# Shaping a minibinder for an alkaline-shock protein

A tyrosine in a loop marks this site on the alkaline-shock protein from Bacillota, a surface that also includes a helix and a β-strand. Every structure and effect described here is predicted, with no input from binding measurements.

Target: MESEKNFVYTVSEKALSNIASTAALGTSGIAGKKGRGIAVRNLDGVMTAEVHVQAYYGADLRMLALTVQKNVAQAIRIMAEPERLEVHVTIEDLVIKSDGHDKTGGQCEQA

Starting minibinder, 72 residues: SYEEKVKALLERVKGFPEEEYLKAKKKIEEAVKKGKRAIVRFKTKVKDDGKEIIGSIEFELTNPKEKEEENS

Co-folded model of the target and the binder:
Amino acid sequence: MESEKNFVYTVSEKALSNIASTAALGTSGIAGKKGRGIAVRNLDGVMTAEVHVQAYYGADLRMLALTVQKNVAQAIRIMAEPERLEVHVTIEDLVIKSDGHDKTGGQCEQA
Amino acid sequence: SYEEKVKALLERVKGFPEEEYLKAKKKIEEAVKKGKRAIVRFKTKVKDDGKEIIGSIEFELTNPKEKEEENS
């Protein structure tokens, strides 16, 4: 079996990180980068994307994280076509909206 | 409170297989007792348009009441 290799086109890890960042932040429900943000590295022949983001509460966090993972993977595959790709999504903060936001004007004047 | 955040996280991850959910619950409870960040990770293998996406999903909750008092 003779498999034609794709054209050899090397995309820098920085360029891939930018692409991954755009894909992750463009996902509905993501509030922004958190911690180290988004980085793509080729680790021992496995292209690995690590995504650290903050998400809003109220979304299905499991489905949101899976969607981010999909969007990042798709973006990287389009640009680099890696043989092995792993996408690790970390949601580092849950913004839980409190129904009890203080409506009294917030008198905090204690010593 | 952090307890409410922990409970909310546990409700949102129930869609994972029961074994993974129980392991995650135990890890979260232990981290809360130790005053550490609650970190849980689920390995994933998801098909998208006939393609497989392998990786992990991690949730990290910062402990809002960490007291680092020097105690010796």
């Amino acid at each position: 079996m003779e498999s034609e290799k794709n054209f050899v086109y090397t995309v820098s890890e920085k360029a891939l990180s930018n692409i991954a960042s755009t894909a992750a932040l463009g996902t509905s429900g993501i509030a922004g980068k958190k911690g180290r943000g988004i980085a793509v590295r080729n680790l021992d022949g496995v292209m690995t994307a690590e995504v650290h983001v903050q998400a809003y509460y109220g979304a299905d966090l499991r489905m949101l994280a899976l969607t981010v993972q999909k969007n990042v993977a798709q973006a990287i595959r389009i640009m680099a076509e890696p043989e092995r790709l792993e996408v690790h999504v970390t949601i580092e903060d849950l913004v839980i909206k409190s129904d009890g936001h203080d409506k009294t004007g917030g008198q905090c004047e204690q010593a | 409170s952090y307890e409410e955040k922990v409970k909310a996280l546990l409700e949102r991850v129930k869609g994972f297989p029961e074994e993974e959910y129980l392991k995650a619950k135990k890890k979260i409870e232990e981290a809360v007792k130790k005053g550490k960040r609650a970190i849980v990770r689920f390995k994933t293998k998801v098909k998208d348009d006939g393609k497989e996406i392998i990786g992990s999903i991690e949730f990290e909750l910062t402990n809002p009441k960490e007291k680092e008092e020097e105690n010796s």

The binder pairs its second strand with the target strand, sets its first strand against the target helix, and reaches the loops with its first helix. Each mutant is made from, and compared with, the best design so far, called the incumbent. All mutations are in the binder.

## Gly55 to Asn

Gly55, in the second strand, only grazes target Gln69, Val87 and His88. Asn is predicted to be severely damaging, so Gly stays. No reliable complex emerges, perhaps because the paired strands leave no room for a side chain here.

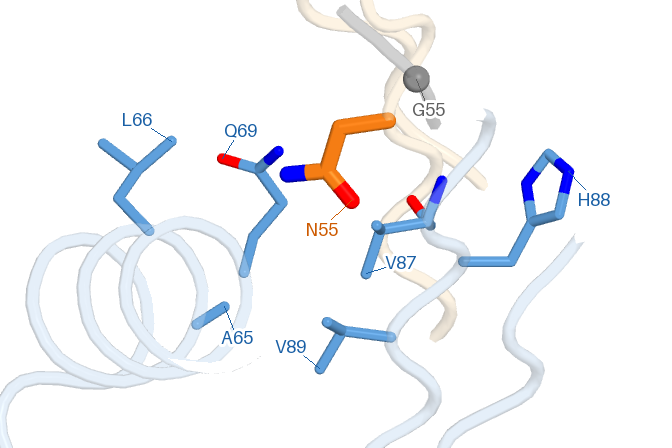
Gly55 to Asn near target Gln69, Val87 and His88, with the old residue gray, the new orange and the target blue. Throughout, dashed lines are the polar contacts of just the one model drawn; the description keeps to bonds found in a majority of the models.

## Val46 to Gln and Glu60 to Ile

First-strand Val46 brushes target Leu66 and Gln69. Second-strand Glu60 pairs its backbone with target Ile91 and lies against the like-charged target Glu92. The modelled interface improves, and this mutant becomes the incumbent.

Gln46 hydrogen-bonds to target Gln69 and the Leu66 backbone. Ile60 rests on target Thr90 and Glu92 and extends the pairing to Asp93. Both added bonds and relief of repulsion may help, but their contributions cannot be separated.

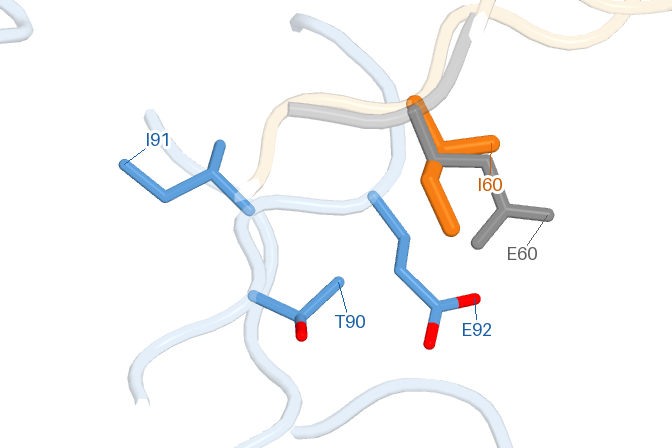
Glu60 to Ile beside target Thr90, Ile91 and Glu92.

## Glu52 to Asp

Glu52, early in the second strand, hydrogen-bonds through its backbone to target Arg77. Asp is predicted to be tolerated, without displacing the incumbent. The bond persists, probably because it does not depend on side-chain length.

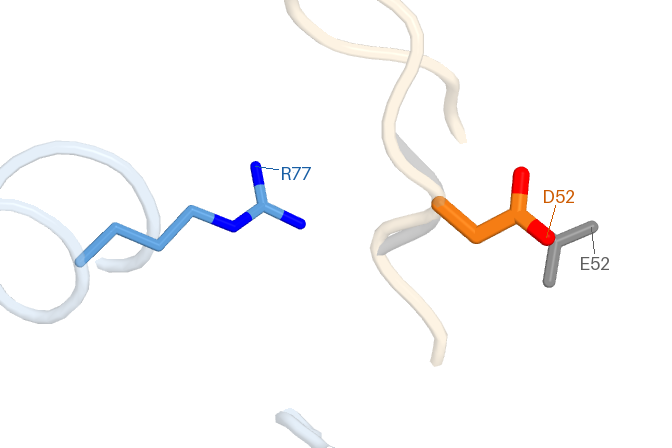
Glu52 to Asp beside target Arg77.

## Val13 to Ile and Phe59 to Trp

Helical Val13 lightly touches target Leu61, while second-strand Phe59 packs against target Leu61 and Ile91. The calculation shows no clear preference, and the incumbent stands. Ile13 makes no lasting contact, and Trp59 keeps both partners, suggesting that either aromatic ring can cover this hydrophobic patch.

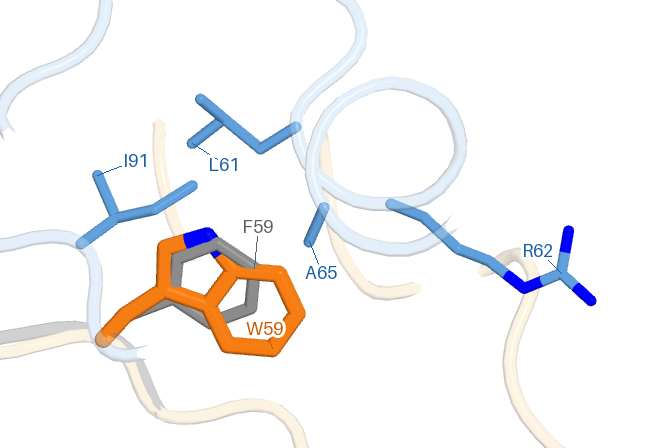
Phe59 to Trp among target Leu61, Ala65 and Ile91.

## Phe16 to Leu and Thr44 to Phe

Phe16, in a loop, leans on target Arg62. First-strand Thr44 contacts target Leu66 and hydrogen-bonds to Gln69. The pair is predicted to weaken binding and is dropped. Both packing partners remain, but Phe44 cannot supply the hydrogen bond. Losing that hydroxyl, or the aromatic face against arginine, could be responsible.

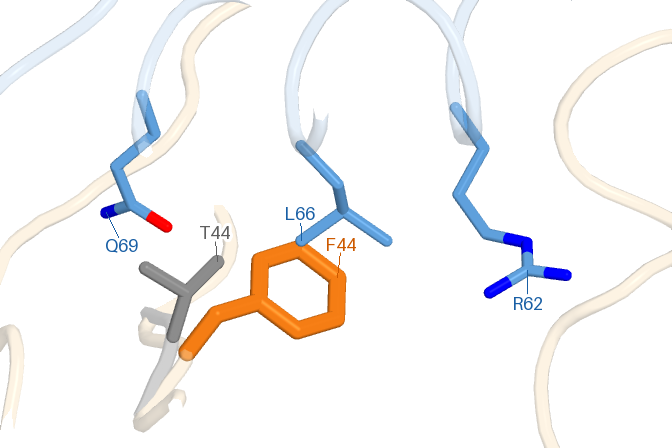
Thr44 to Phe near target Arg62, Leu66 and Gln69.

## Ser56 to Glu

Ser56 pairs with target Val87 and Val89 and hydrogen-bonds to Gln69 and His88. The predicted effect is neutral, so Ser remains. Glu56 lies against target His88 and keeps backbone bonds to His88 and Val89, but loses the others. New contacts from the binder helix to target Tyr57 and Leu94 may compensate.

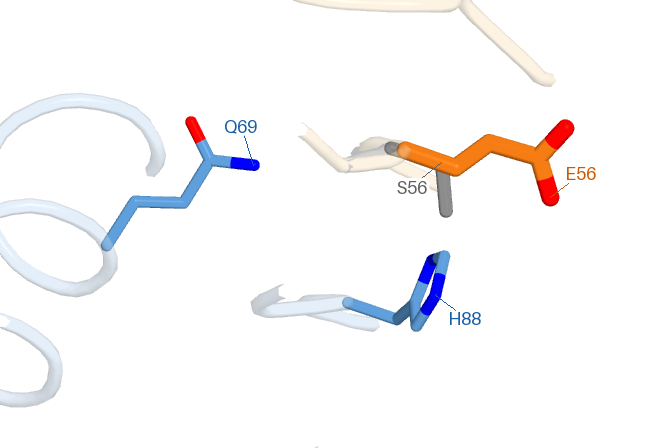
Ser56 to Glu beside target Gln69 and His88.

## Glu52 to Phe

Glu52 still offers target Arg77 a backbone hydrogen bond. Phe brings a large predicted loss and is discarded, with no dependable placement of the binder. Since Asp is tolerated, an acidic or polar residue may matter here, although the backbone contact alone does not explain why.

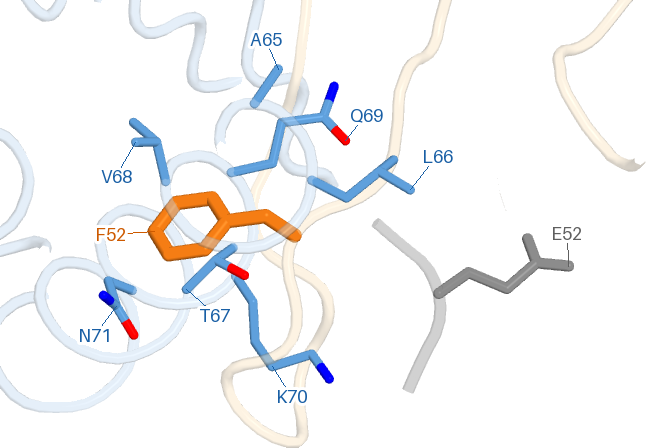
Glu52 to Phe, drawn on the incumbent's pose, with target Ala65 through Asn71.

## Asp48 to Ile

First-strand Asp48 touches target Lys70 and Gln74, hydrogen-bonding to the latter. Ile is predicted to be tolerated but is not carried forward. It keeps both packing contacts without the bond, which therefore seems dispensable.

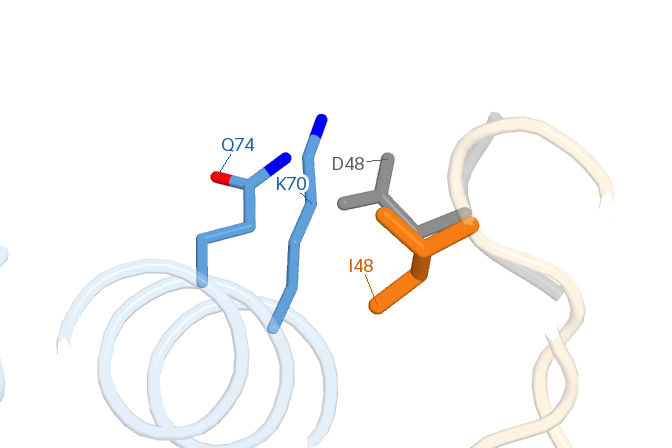
Asp48 to Ile beside target Lys70 and Gln74.

## Arg12 to Ser

From the binder helix, Arg12 touches target Leu61 and hydrogen-bonds to the Tyr57 backbone. Ser is strongly favored by the calculation and enters the incumbent.

Ser12 both packs against target Leu61 and bonds to its backbone. Binder Glu4 now reaches target Tyr57, and binder Lys5 engages target Leu94. The smaller side chain plausibly lets the whole helix settle against the loops.

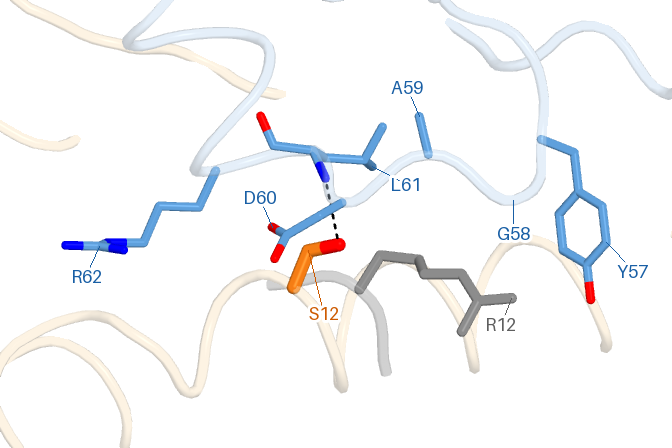
Arg12 to Ser alongside target Tyr57 through Arg62.

## Glu4 to Arg

Glu4, near the start of the helix, rests against target Tyr57. Arg gives a predicted gain and is kept. Its packing partner is unchanged, so the cause may be electrostatic: a positive charge should suit a neighborhood that includes target Asp99.

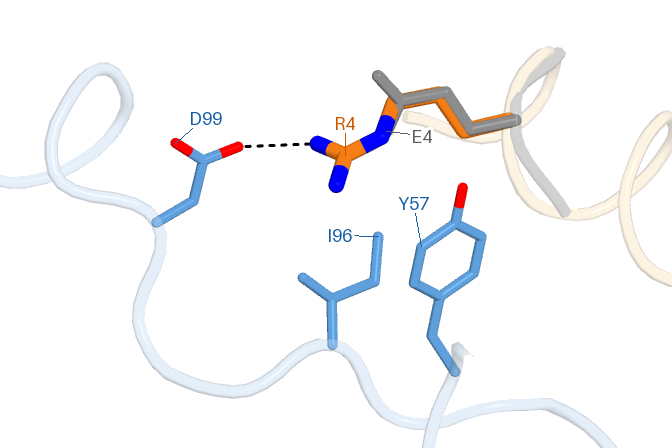
Glu4 to Arg near target Tyr57, Ile96 and Asp99.

## Arg4 to Asp and Ser72 to Asn

Arg4 contacts target Tyr57, whereas terminal Ser72 has no stable partner. The modelled interface deteriorates, and neither mutation is kept. Asp4 still meets the tyrosine, and Asn72 remains unengaged. The return of negative charge is the likelier cause, consistent with Glu4, though this mutant does not isolate it.

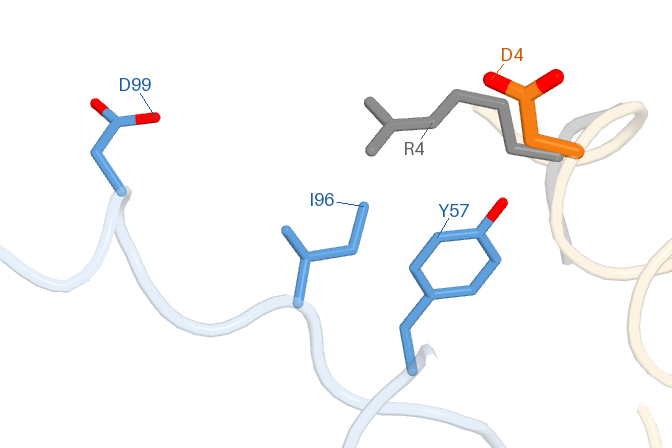
Arg4 to Asp near target Tyr57, Ile96 and Asp99.

## Thr62 to His

Just past the second strand, Thr62 bonds to target Asp93 through both backbone and side chain. The prediction hardly moves, leaving Thr in place. His62 hydrogen-bonds to target Glu92 and touches both Glu92 and Asp93, apparently an even exchange.

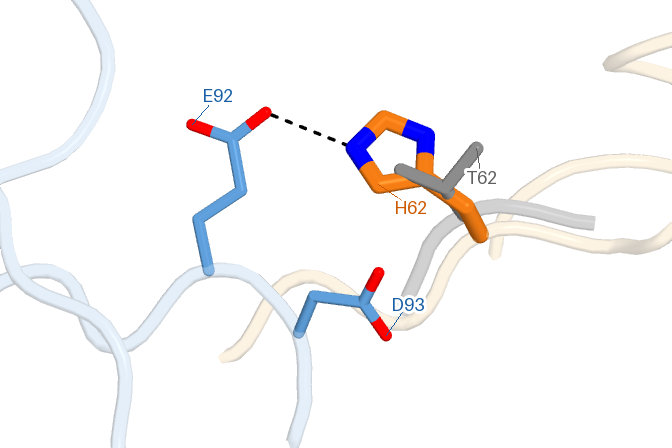
Thr62 to His beside target Glu92 and Asp93.

## Ile54 to Glu

Ile54 pairs its backbone with target Val87. Glu is predicted to be tolerated, and the incumbent holds. The pairing survives, while a new salt bridge to target Arg84 may be offset by repulsion from target Glu86.

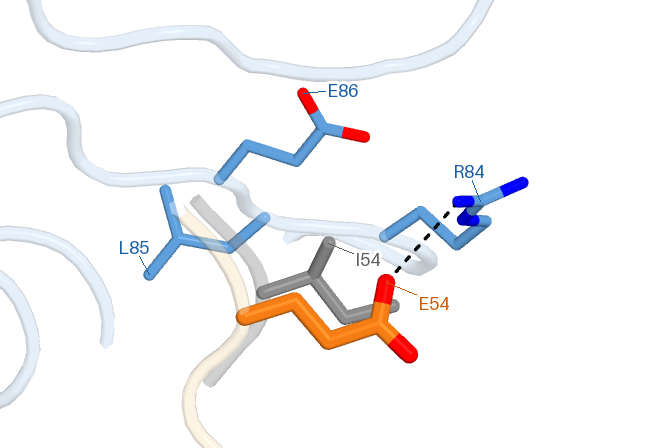
Ile54 to Glu near target Arg84, Leu85 and Glu86.

## Gly15 to Ser and Ile53 to Val

Gly15 ends the helix and skims target Arg62. Second-strand Ile53 packs against target Gln69, Lys70 and Ala73. This mutant is disfavored by the calculation and set aside. Ser15 remains marginal, while Val53 no longer reaches target Lys70. Reduced packing is a plausible cause, but so is the loss of glycine's backbone freedom.

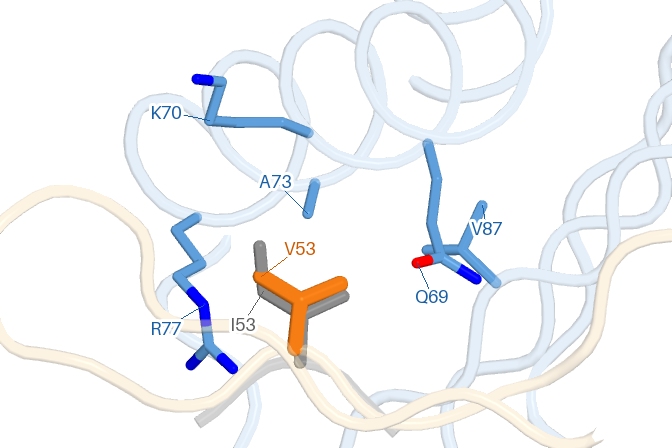
Ile53 to Val among target Gln69, Lys70 and Ala73.

## Ala8 to Asn

Helical Ala8 touches target Tyr57. Asn is predicted to strengthen binding and joins the incumbent. It contacts target Tyr57, Gly58 and Leu94 and hydrogen-bonds to the backbones of Gly58 and Ala59, while binder Leu9 gains contact with target Leu61. The amide probably helps by satisfying exposed peptide groups in the loop, which a methyl group cannot do.

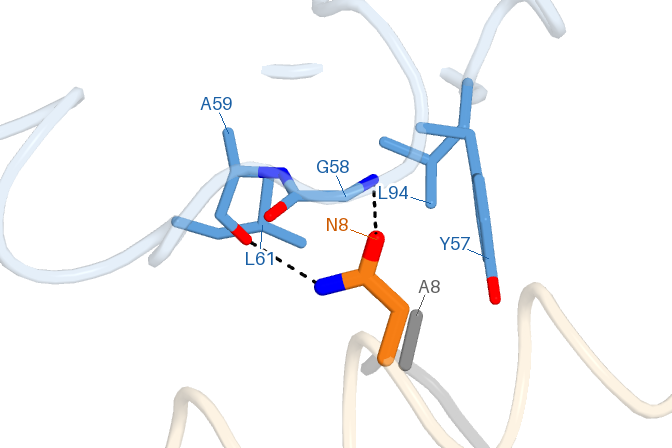
Ala8 to Asn among target Tyr57, Gly58, Ala59 and Leu94.

## Leu61 to Lys

The binder's own Leu61, ending the second strand, makes only glancing contact with target Asp93. Lys is predicted to be highly damaging, so Leu stays. Lys61 finds no steady partner, and binder Phe59 loses target Ala65. These changes scarcely explain the size of the effect; the leucine may support the binder's fold.

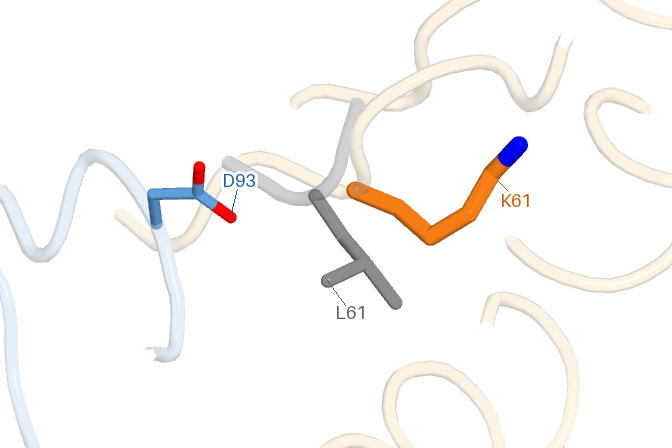
Binder Leu61 to Lys near target Asp93.

## Lys5 to Phe

Helical Lys5 lies against target Leu94 and Ile96 and bonds to the Leu94 backbone. Phe produces a predicted loss and is not adopted. The ring touches target Asp93 and Leu94 but cannot replace the bond. Binder Ile60 and Thr62 also lose backbone bonds to target Asp93, suggesting that its bulk disturbs the end of the strand pairing.

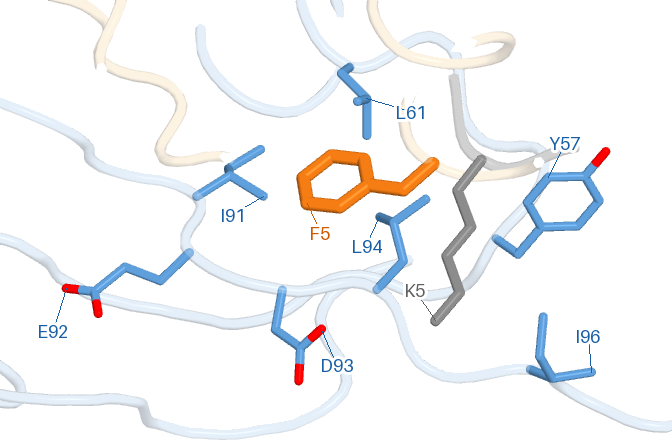
Lys5 to Phe near target Asp93, Leu94 and Ile96.

## What the target asks of a binder

The best design combines Glu4 to Arg, Ala8 to Asn, Arg12 to Ser, Val46 to Gln and Glu60 to Ile. The calculation favors it greatly over the start and models its interface confidently.

Final sequence: SYERKVKNLLESVKGFPEEEYLKAKKKIEEAVKKGKRAIVRFKTKQKDDGKEIIGSIEFILTNPKEKEEENS

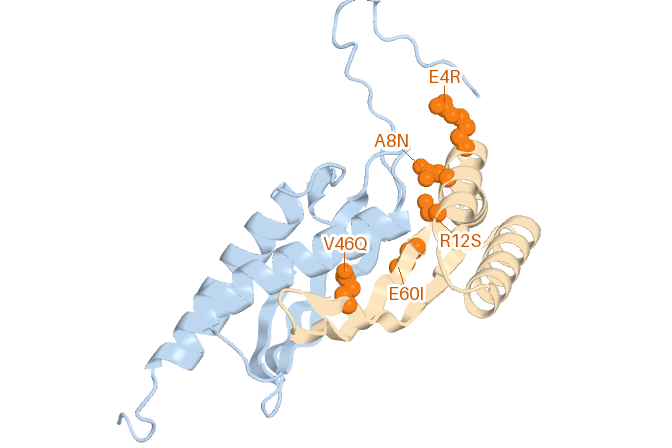
The final complex, with the target pale blue, the binder pale orange and side chains that differ from the start as orange spheres.

The predictions favor a strand whose positions 54, 56, 58 and 60 pair with the target backbone from Val87 to Asp93. Hydrophobic Ile53, Ile57 and an aromatic residue at 59 cover the target helix, while polar Thr44 and Gln46 bond to target Gln69. Gln46 and uncharged Ile60 are supported only as a pair.

Along the binder helix, the predictions favor Arg4 beside target Tyr57, Lys5 at target Leu94, and compact hydrogen-bonding residues at 8 and 12 to meet the target backbone. Binder positions 48, 54, 56 and 62 accept the alternatives tried.

The calculation argues against Asn in place of Gly55, Phe at 5 or 52, Lys at 61, a long Arg at 12 and probably any acid at 4. It also suggests retaining Gly15, Phe16, Thr44 and Ile53, although that evidence comes only from double mutants.